The target was a group II intron maturase-specific domain-containing protein from Actinomycetes, possibly represented here by a single domain. The site considered was largely helical, with adjoining loops, and mixed many basic side chains with aromatic and aliphatic ones.

Target sequence: MHIGYTLGEFARWLNPIIRGWMQYYGAFYRTELYPLLKRINYYLMRWVRKKYRRLKTFKDFHRRWKQVTTAYPLFFAHWKWVQSIW

Starting antibody Fv: VH: QVQLVQSGGEVKKPGASVKVSCKASGYIILEYPISWVRQAPGQGLEWMGWIYELFGKTKYAQKVQGRVSMTIDTHTSTANMELRSLRSDDTAVYYCAKLDDFDDDSSSEEDRVVWGQGTTVTVSS VL: DVVMTQSPLSLPVTLGQPASISCRSSQSLLDDDGNTYLSWFQQRPGQSPRRLIYKVSNRDSGVPDRFSGSGSGTDFTLKISRVEAEDVGVYYCMQDVDDILTFGGGTKVEIK

Predicted structure:
């Protein structure tokens, strides 16, 4: 994952792609899409902690991850379906 | 382009509160920490705290802890700093700033350091 | 809290001559990621501050190459190789370790 991007740039770039997957696969294969969406969350978590110094040592990061994905479920298109990293 | 535009100057009496606003444009305000820094007349820069809204994290300088509140309104792209129980030594220019360092390979304008124009707060009896 | 000490407090300089500003921290600014988080800011009269240098020695975008930073650990220096009239103002170092930001007291650069 490229450290040169911002979180907003990733959202703008990824959301059309993620939304397309959700629309194309979501009618018949939604639960099979979840492992991919969880994997996206896993890489986003690793990237955010590497990019943003305020978050790299924050020991309750997974709790705050749940809070932010619940509070801002449209920041990434898939967060309304899959908030977990696992 | 990234900009931070602050609210106008204010005159307050001791014991009152002040709220300084900082409107962000050119980036998504919730994804970056916003710092507040003040400068008393003829004095140096003094950091007051930062807020990182996306993950609900704040940090306040010890000197203002208990008197300051920092919030983000994502609908209006506005950072707000409220300082309560004002004293004459709170007279200063107050700045909002996007100050965090990022790695050298960032190509985004959103990663750059930006300061607001400053808001003068005068506390006098 | 980290204490940042700048010297000199006032620096009168002849145009075209070099200037050197010192900043010392009360503890190492080396983070566990291997970076040293020391920045330099310039504040021209009547203006907001602007960043010149980050991570000790990296010039920010649009900063002239006559500005350079150096140092390590607790001892840092900002140099202006040839002072120009537009360099008048106050210069601040700042540390950003442990989520607390601390500015030095400032160095006023003026043309004599």
């Amino acid at each position: 994952m490229h450290i040169g991007y911002t979180l907003g740039e990733f959202a703008r770039w990824l959301n059309p792609i993620i939304r397309g997957w959700m629309q194309y696969y979501g009618a018949f294969y939604r639960t099979e899409l979840y492992p991919l969406l969880k994997r996206i969350n896993y890489y986003l978590m690793r990237w955010v902690r590497k990019k943003y110094r305020r978050l790299k040592t924050f020991k309750d990061f997974h709790r705050r991850w749940k809070q932010v994905t619940t509070a801002y479920p449209l920041f990434f298109a898939h967060w309304k379906w899959v908030q977990s990293i696992w | 382009q990234v900009q931070l535009v602050q609210s106008g100057g204010e005159v307050k009496k001791p014991g009152a509160s002040v709220k300084v606003s900082c409107k962000a444009s050119g980036y998504i305000i919730l994804e970056y920490p916003i710092s507040w820094v003040r400068q008393a007349p003829g004095q140096g820069l003094e950091w007051m705290g930062w807020i990182y809204e996306l993950f609900g994290k704040t940090k306040y300088a010890q000197k203002v802890q208990g008197r300051v509140s920092m919030t983000i309104d994502t609908h209006t792209s506005t950072a707000n700093m409220e300082l309560r129980s004002l004293r004459s030594d709170d007279t200063a220019v107050y700045y909002c700033a996007k100050l965090d360092d990022f790695d050298d390979d960032s190509s985004s304008e959103e990663d750059r350091v930006v300061w607001g124009q400053g808001t003068t707060v005068t506390v006098s009896s | 809290d980290v204490v940042m000490t700048q010297s000199p407090l006032s620096l009168p300089v002849t145009l075209g001559q070099p200037a050197s500003i010192s900043c010392r921290s009360s503890q190492s600014l080396l983070d566990d990621d291997g970076n040293t988080y020391l920045s330099w800011f310039q504040q021209r009269p009547g203006q907001s501050p602007r960043r010149l240098i980050y991570k000790v020695s990296n010039r920010d975008s649009g900063v002239p190459d006559r500005f350079s930073g150096s140092g390590s650990g607790t001892d840092f220096t900002l140099k202006i190789s040839r002072v120009e009239a537009e360099d008048v103002g106050v210069y601040y170092c700042m540390q950003d370790v442990d989520d607390i930001l601390t500015f030095g007291g400032g160095t006023k650069v003026e043309i004599k």

Binder residues are marked HC (heavy chain) or LC (light chain) and numbered sequentially along each chain; unmarked residues belong to the target. All structures and outcomes were computed, and none was measured in an assay. The starting design, which served as the first baseline, had no reliably modelled binding mode.

## Variant 1: HC P33R

Grafting HC P33R onto the baseline loosened its predicted grip on the target. The mutation replaced a rigid CDR-H1 proline with a long, cationic side chain. Neither form docked convincingly, so contacts could not explain the loss.

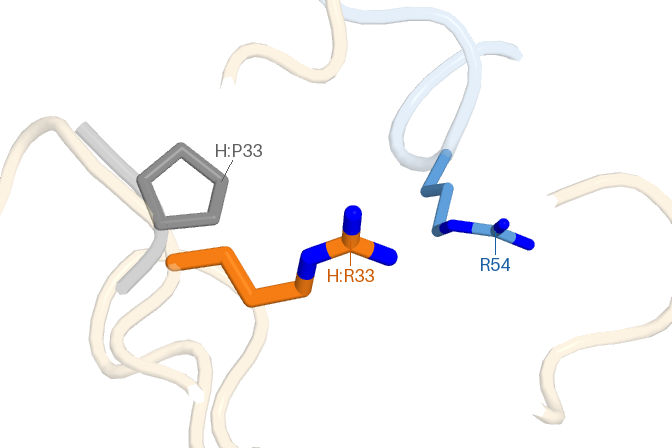
HC P33R near target R54, with the old side chain in gray, the new one in orange and the target's residues in blue. Throughout, dashed lines are the polar contacts of just the one model drawn; the text goes by what most predictions agree on, which may be fewer bonds.

## Variant 2: HC Y32L/F55I/G56E/S107R

Against the target, the HC Y32L/F55I/G56E/S107R form was predicted to perform worse than the baseline. It exchanged two aromatics for aliphatics and added two charges across the heavy-chain CDRs. The pose stayed uncertain, and no mutation could be singled out.

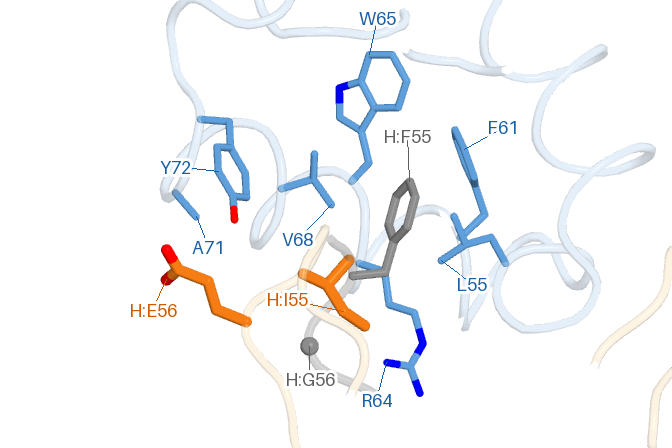
HC F55I/G56E with target L55, F61, R64, W65 and Y72.

## Variant 3: HC F102W

HC F102W weakened the modelled interaction with the target. Tryptophan enlarged an aromatic side chain in CDR-H3, but without a dependable pose the reason for its cost remained unknown.

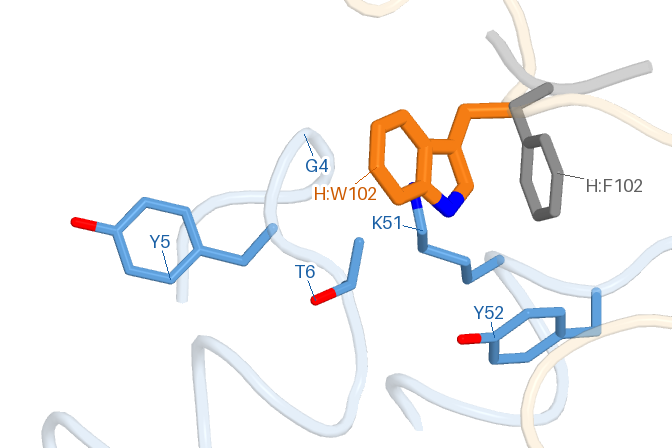
HC F102W with target Y5, T6, K51 and Y52.

## Variant 4: HC E53D

On this prediction, HC E53D made binding weaker. The CDR-H2 side chain kept its charge and lost one methylene of reach, although no trustworthy contacts were available to show whether that mattered.

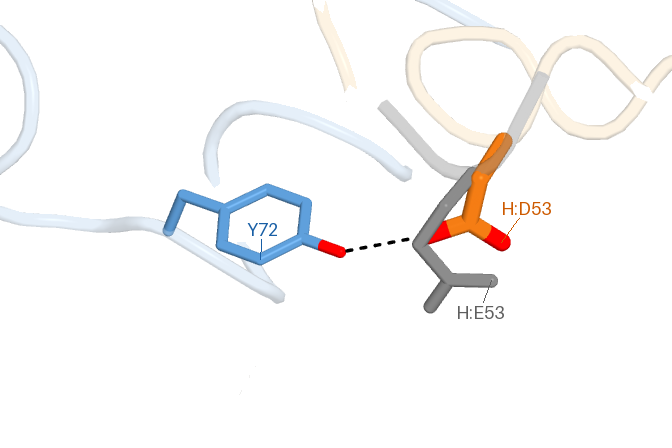
HC E53D beside target Y72.

## Variant 5: LC D99Q

LC D99Q was expected to render the binder less potent than the baseline. A CDR-L3 carboxylate became a longer, neutral amide. The complex was again too uncertain to interpret.

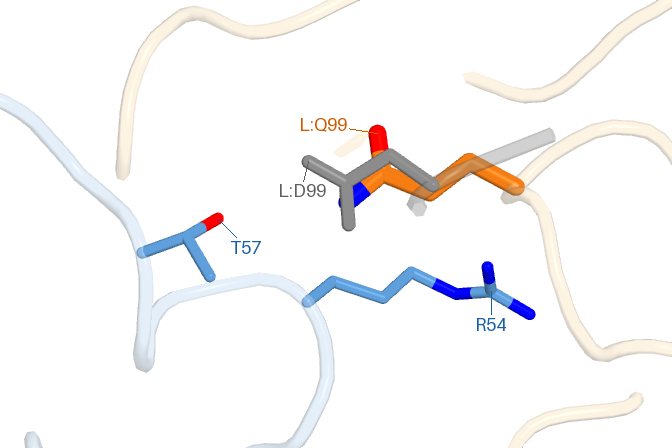
LC D99Q with target R54 and T57.

## Variant 6: HC L30I/L54F/D100M and LC D96N

Introducing HC L30I/L54F/D100M with LC D96N loosened the predicted grip. Two leucines in CDR-H1 and CDR-H2 changed shape, and each CDR3 lost an acid. Removing negative charge might be unhelpful against a basic surface, but no settled pose supported that explanation.

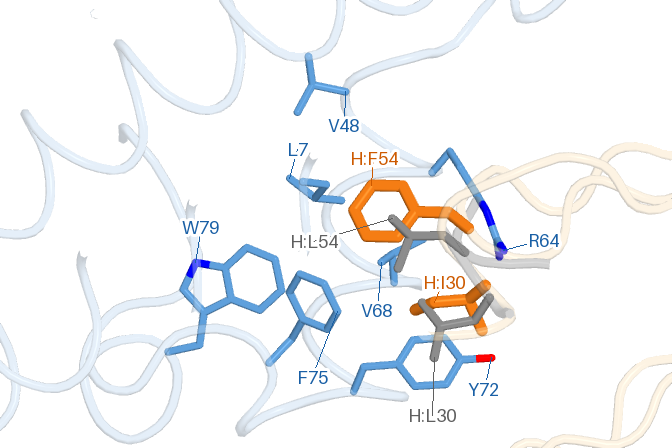
HC L30I/L54F with target V48, R64, V68, Y72 and F75.

## Variant 7: LC D96T

The LC D96T form performed worse than the baseline in the model. This time the CDR-L3 acid was removed alone, hinting that its charge was useful, though the binder still could not be placed reliably.

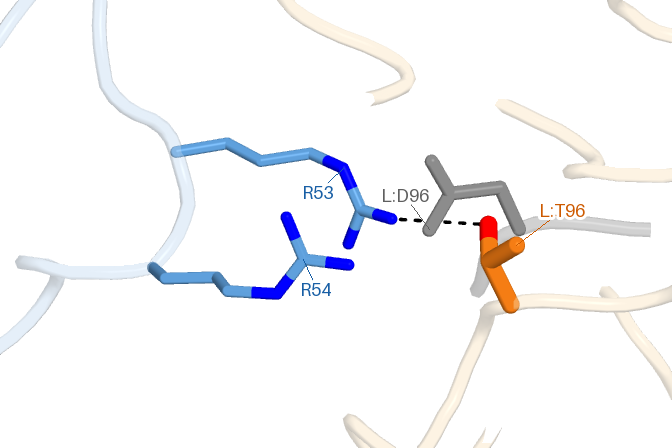
LC D96T with target R53 and R54.

## Variant 8: HC F55G

HC F55G strengthened the predicted interaction and became the baseline. A credible pose emerged for the first time, in which the CDR-H2 glycine only grazed target L55, F58 and R64. Since glycine contributed so little directly, the gain plausibly came from removing a bulky ring that had kept the loop from settling against the target.

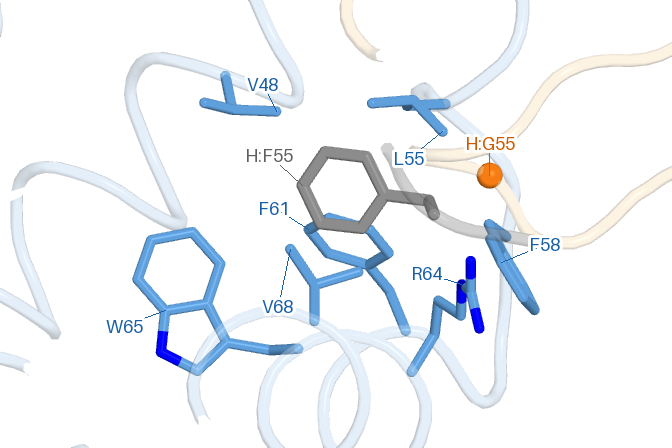
HC F55G with target L55, F58, F61 and R64.

## Variant 9: HC L30V

On this prediction, HC L30V made binding much weaker. The CDR-H1 leucine had rested against target Y72 and F75, whereas with valine the pose could no longer be trusted. Valine is shorter and branches nearer the backbone, so this aromatic patch appeared to require the reach and shape of leucine as well as its hydrophobicity.

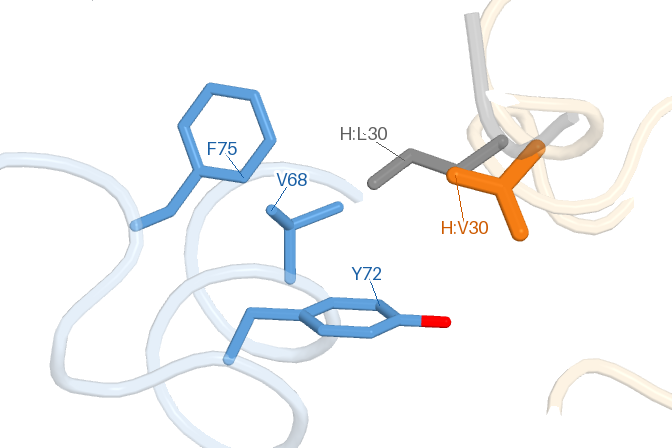
HC L30V with target V68, Y72 and F75.

## Variant 10: HC Y52F

HC Y52F was expected to make the binder more potent, and it was carried forward. The CDR-H2 tyrosine had lain against target R54 and L55; phenylalanine kept both contacts and added target Y52. Losing the hydroxyl may have let the ring sit more comfortably among these largely nonpolar surfaces.

Elsewhere, HC E31 gained a backbone hydrogen bond to target Y52, LC D31 formed a salt bridge with K56, and HC E110 moved away from the like-charged E9. In exchange, HC Y32 lost its packing with target Y52, as did HC L54 with L55.

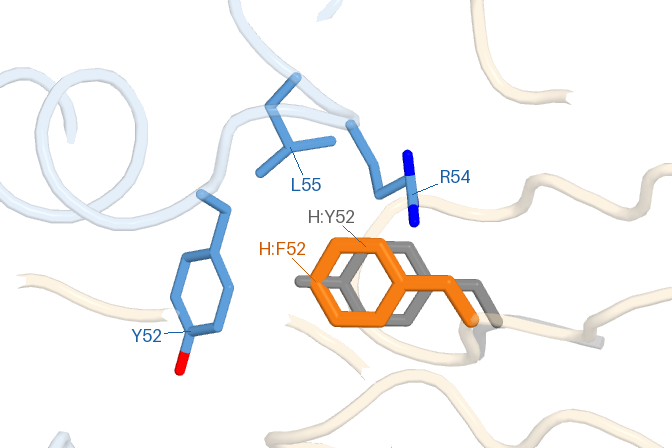
HC Y52F with target Y52, R54 and L55.

## Variant 11: HC Y32H/G55S/D103F and LC D99N

Grafting HC Y32H/G55S/D103F and LC D99N onto the baseline greatly tightened its predicted grip, and all four were retained. In CDR-H3, HC D103 had only brushed target I3. Phenylalanine instead packed against K50, K51, Y52, R53 and K56 and made a backbone-to-backbone hydrogen bond with K51. The long hydrocarbon stems of lysine and arginine can accommodate a ring, which may explain this fit.

HC H32 packed against target Y52, where tyrosine had just skimmed T6 and K51, and HC S55, still small, settled against F58. LC N99 gave up the aspartate's salt bridge to R54 and kept only faint contact with R53 and R54. HC L54 shifted from target Y52 to V48, F61 and W65, while R54 also lost a salt bridge with HC D100 and a hydrogen bond with HC K57. This variant alone could not apportion credit among the mutations.

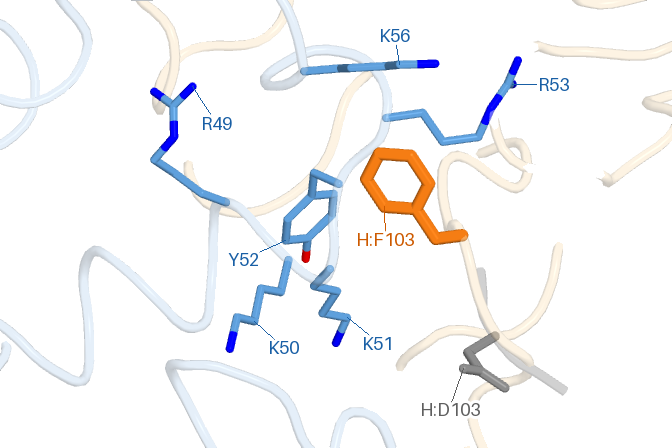
HC D103F with target K50, K51, Y52, R53 and K56, with the old binder laid onto the new pose.

## Variant 12: HC F103D

Against the target, the HC F103D reversion was predicted to perform worse than the baseline. The ring's broad packing and the backbone bond to K51 gave way to marginal contact with K50, K51 and R53. HC D101 also lost its packing with R53 and its hydrogen bonds to the backbone of R53 and R54. HC D100 regained its salt bridge to R54, and HC L54 its contact with target Y52, but these did not compensate.

The reversion isolated a contribution from HC F103. Although the surroundings were basic, a ring that seated the loop seemed more valuable here than a complementary charge.

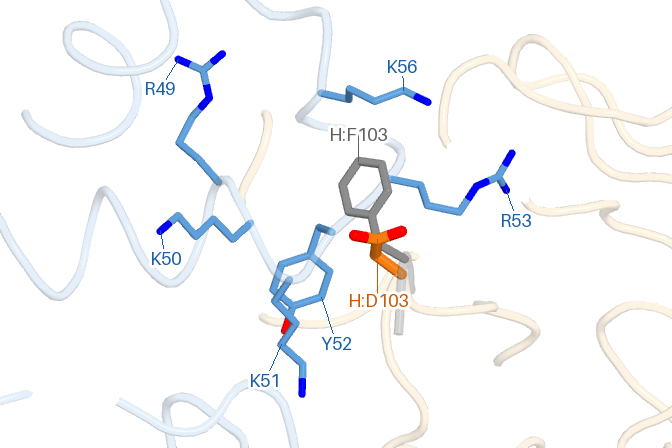
HC F103D with target K50, K51, Y52, R53 and K56.

## Variant 13: HC L30W/F52Y/S108R/E110P

HC L30W/F52Y/S108R/E110P sharply weakened the modelled interaction, leaving no reliable pose. The mutations enlarged the residue lying against Y72 and F75, restored the less favored hydroxyl at HC position 52, and altered two CDR-H3 contacts. HC S108 had hydrogen-bonded to E9 and the backbone of G4. HC E110, despite lying close to E9, had hydrogen-bonded to T6 and formed a salt bridge with R12, which proline cannot do. Any of the four could have contributed.

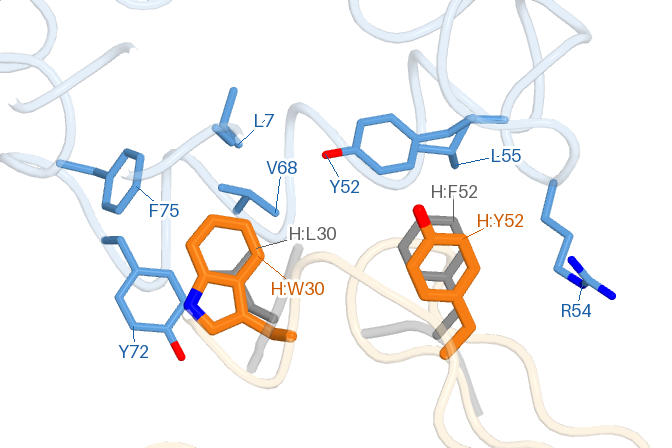
HC L30W/F52Y with target Y52, R54, L55, Y72 and F75.

## Variant 14: HC G56E/D101S/S106T and LC Y37W

On this prediction, HC G56E/D101S/S106T with LC Y37W made binding far weaker, and the pose again became uncertain. HC D101 had packed against target Y52, R53 and R54, hydrogen-bonded to the backbone of both arginines and formed a salt bridge with R54. Losing its carboxylate was a plausible cause, though not an isolated one. The larger LC W37 might also have disturbed the CDR-L1 packing against R53, while HC G56 and HC S106 had made only slight contact, with R64 and G4 respectively.

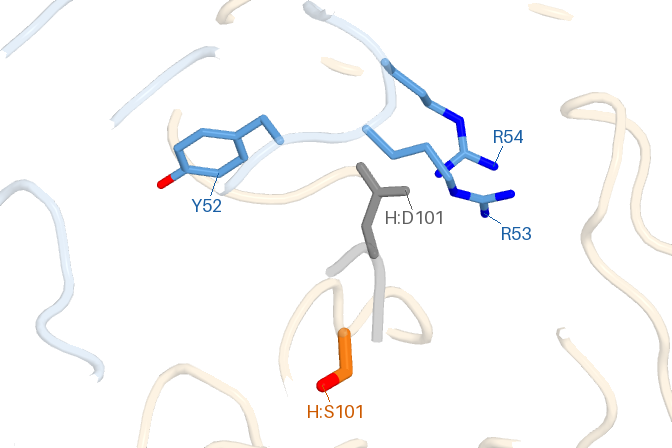
HC D101S with target Y52, R53 and R54.

## Variant 15: LC D96N

LC D96N was expected to render the binder much less potent than the baseline. The aspartate had formed salt bridges with both R53 and R54. Asparagine kept the backbone hydrogen bond to R53 but offered R54 only a neutral hydrogen bond. Elsewhere, HC D101 lost its backbone bond with R53, and HC L54 moved from V48 and W65 to target Y52 and L55. Because the two side chains are nearly the same size, the loss pointed to charge, in agreement with the earlier threonine substitution.

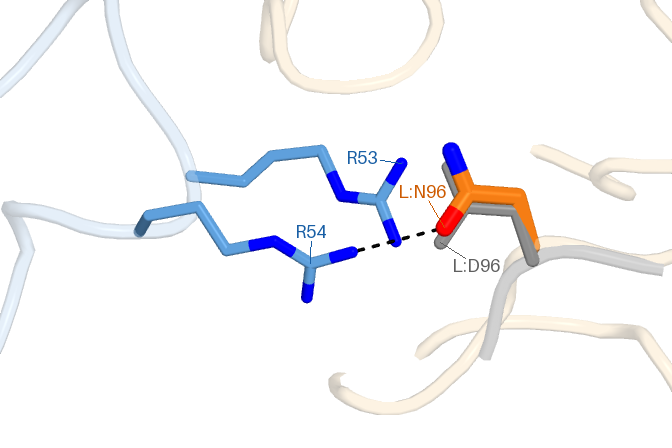
LC D96N with target R53 and R54, with the old binder laid onto the new pose.

## The best design and the target's preferences

Variant 11 was the best design, with a confidently modelled interface and far stronger predicted binding than the start. It differed from the starting Fv by HC Y32H/Y52F/F55S/D103F and LC D99N.

Final sequence: VH: QVQLVQSGGEVKKPGASVKVSCKASGYIILEHPISWVRQAPGQGLEWMGWIFELSGKTKYAQKVQGRVSMTIDTHTSTANMELRSLRSDDTAVYYCAKLDDFFDDSSSEEDRVVWGQGTTVTVSS VL: DVVMTQSPLSLPVTLGQPASISCRSSQSLLDDDGNTYLSWFQQRPGQSPRRLIYKVSNRDSGVPDRFSGSGSGTDFTLKISRVEAEDVGVYYCMQDVDNILTFGGGTKVEIK

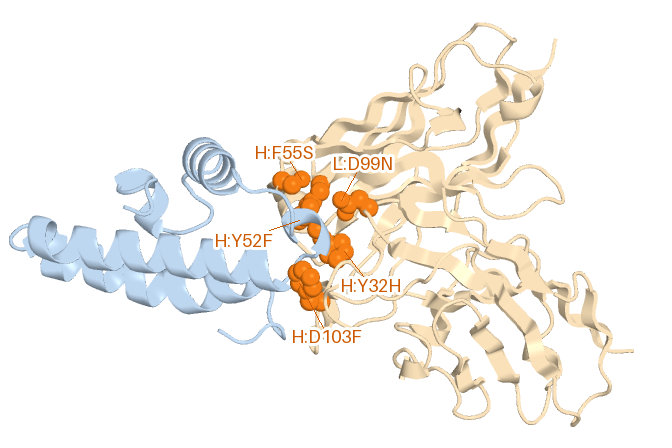
The final complex, with the target in pale blue, the binder in pale orange and the side chains that differ from the start as orange spheres.

The predictions favored a binder that met the target's K50 to K56 stretch with both rings and well-placed acids. Single mutations supported phenylalanine at HC positions 52 and 103, aspartate at LC 96 facing R53 and R54, leucine at HC 30 against Y72 and F75, and a small residue at HC 55. Contacts further suggested keeping HC D101 against R54, HC E53 against R64, LC D31 and LC D32 against K56, and HC L54 in the hydrophobic patch of V48, F61, W65 and V68.

Acids were not uniformly useful, since aspartate was disfavored at HC 103 and the best design had given up two salt bridges to R54. The changes that the predictions most clearly argued against were neutralizing LC D96, shortening HC L30, restoring the hydroxyl at HC 52, placing a bulky side chain at HC 55 and trading the ring of HC F103 for an acid.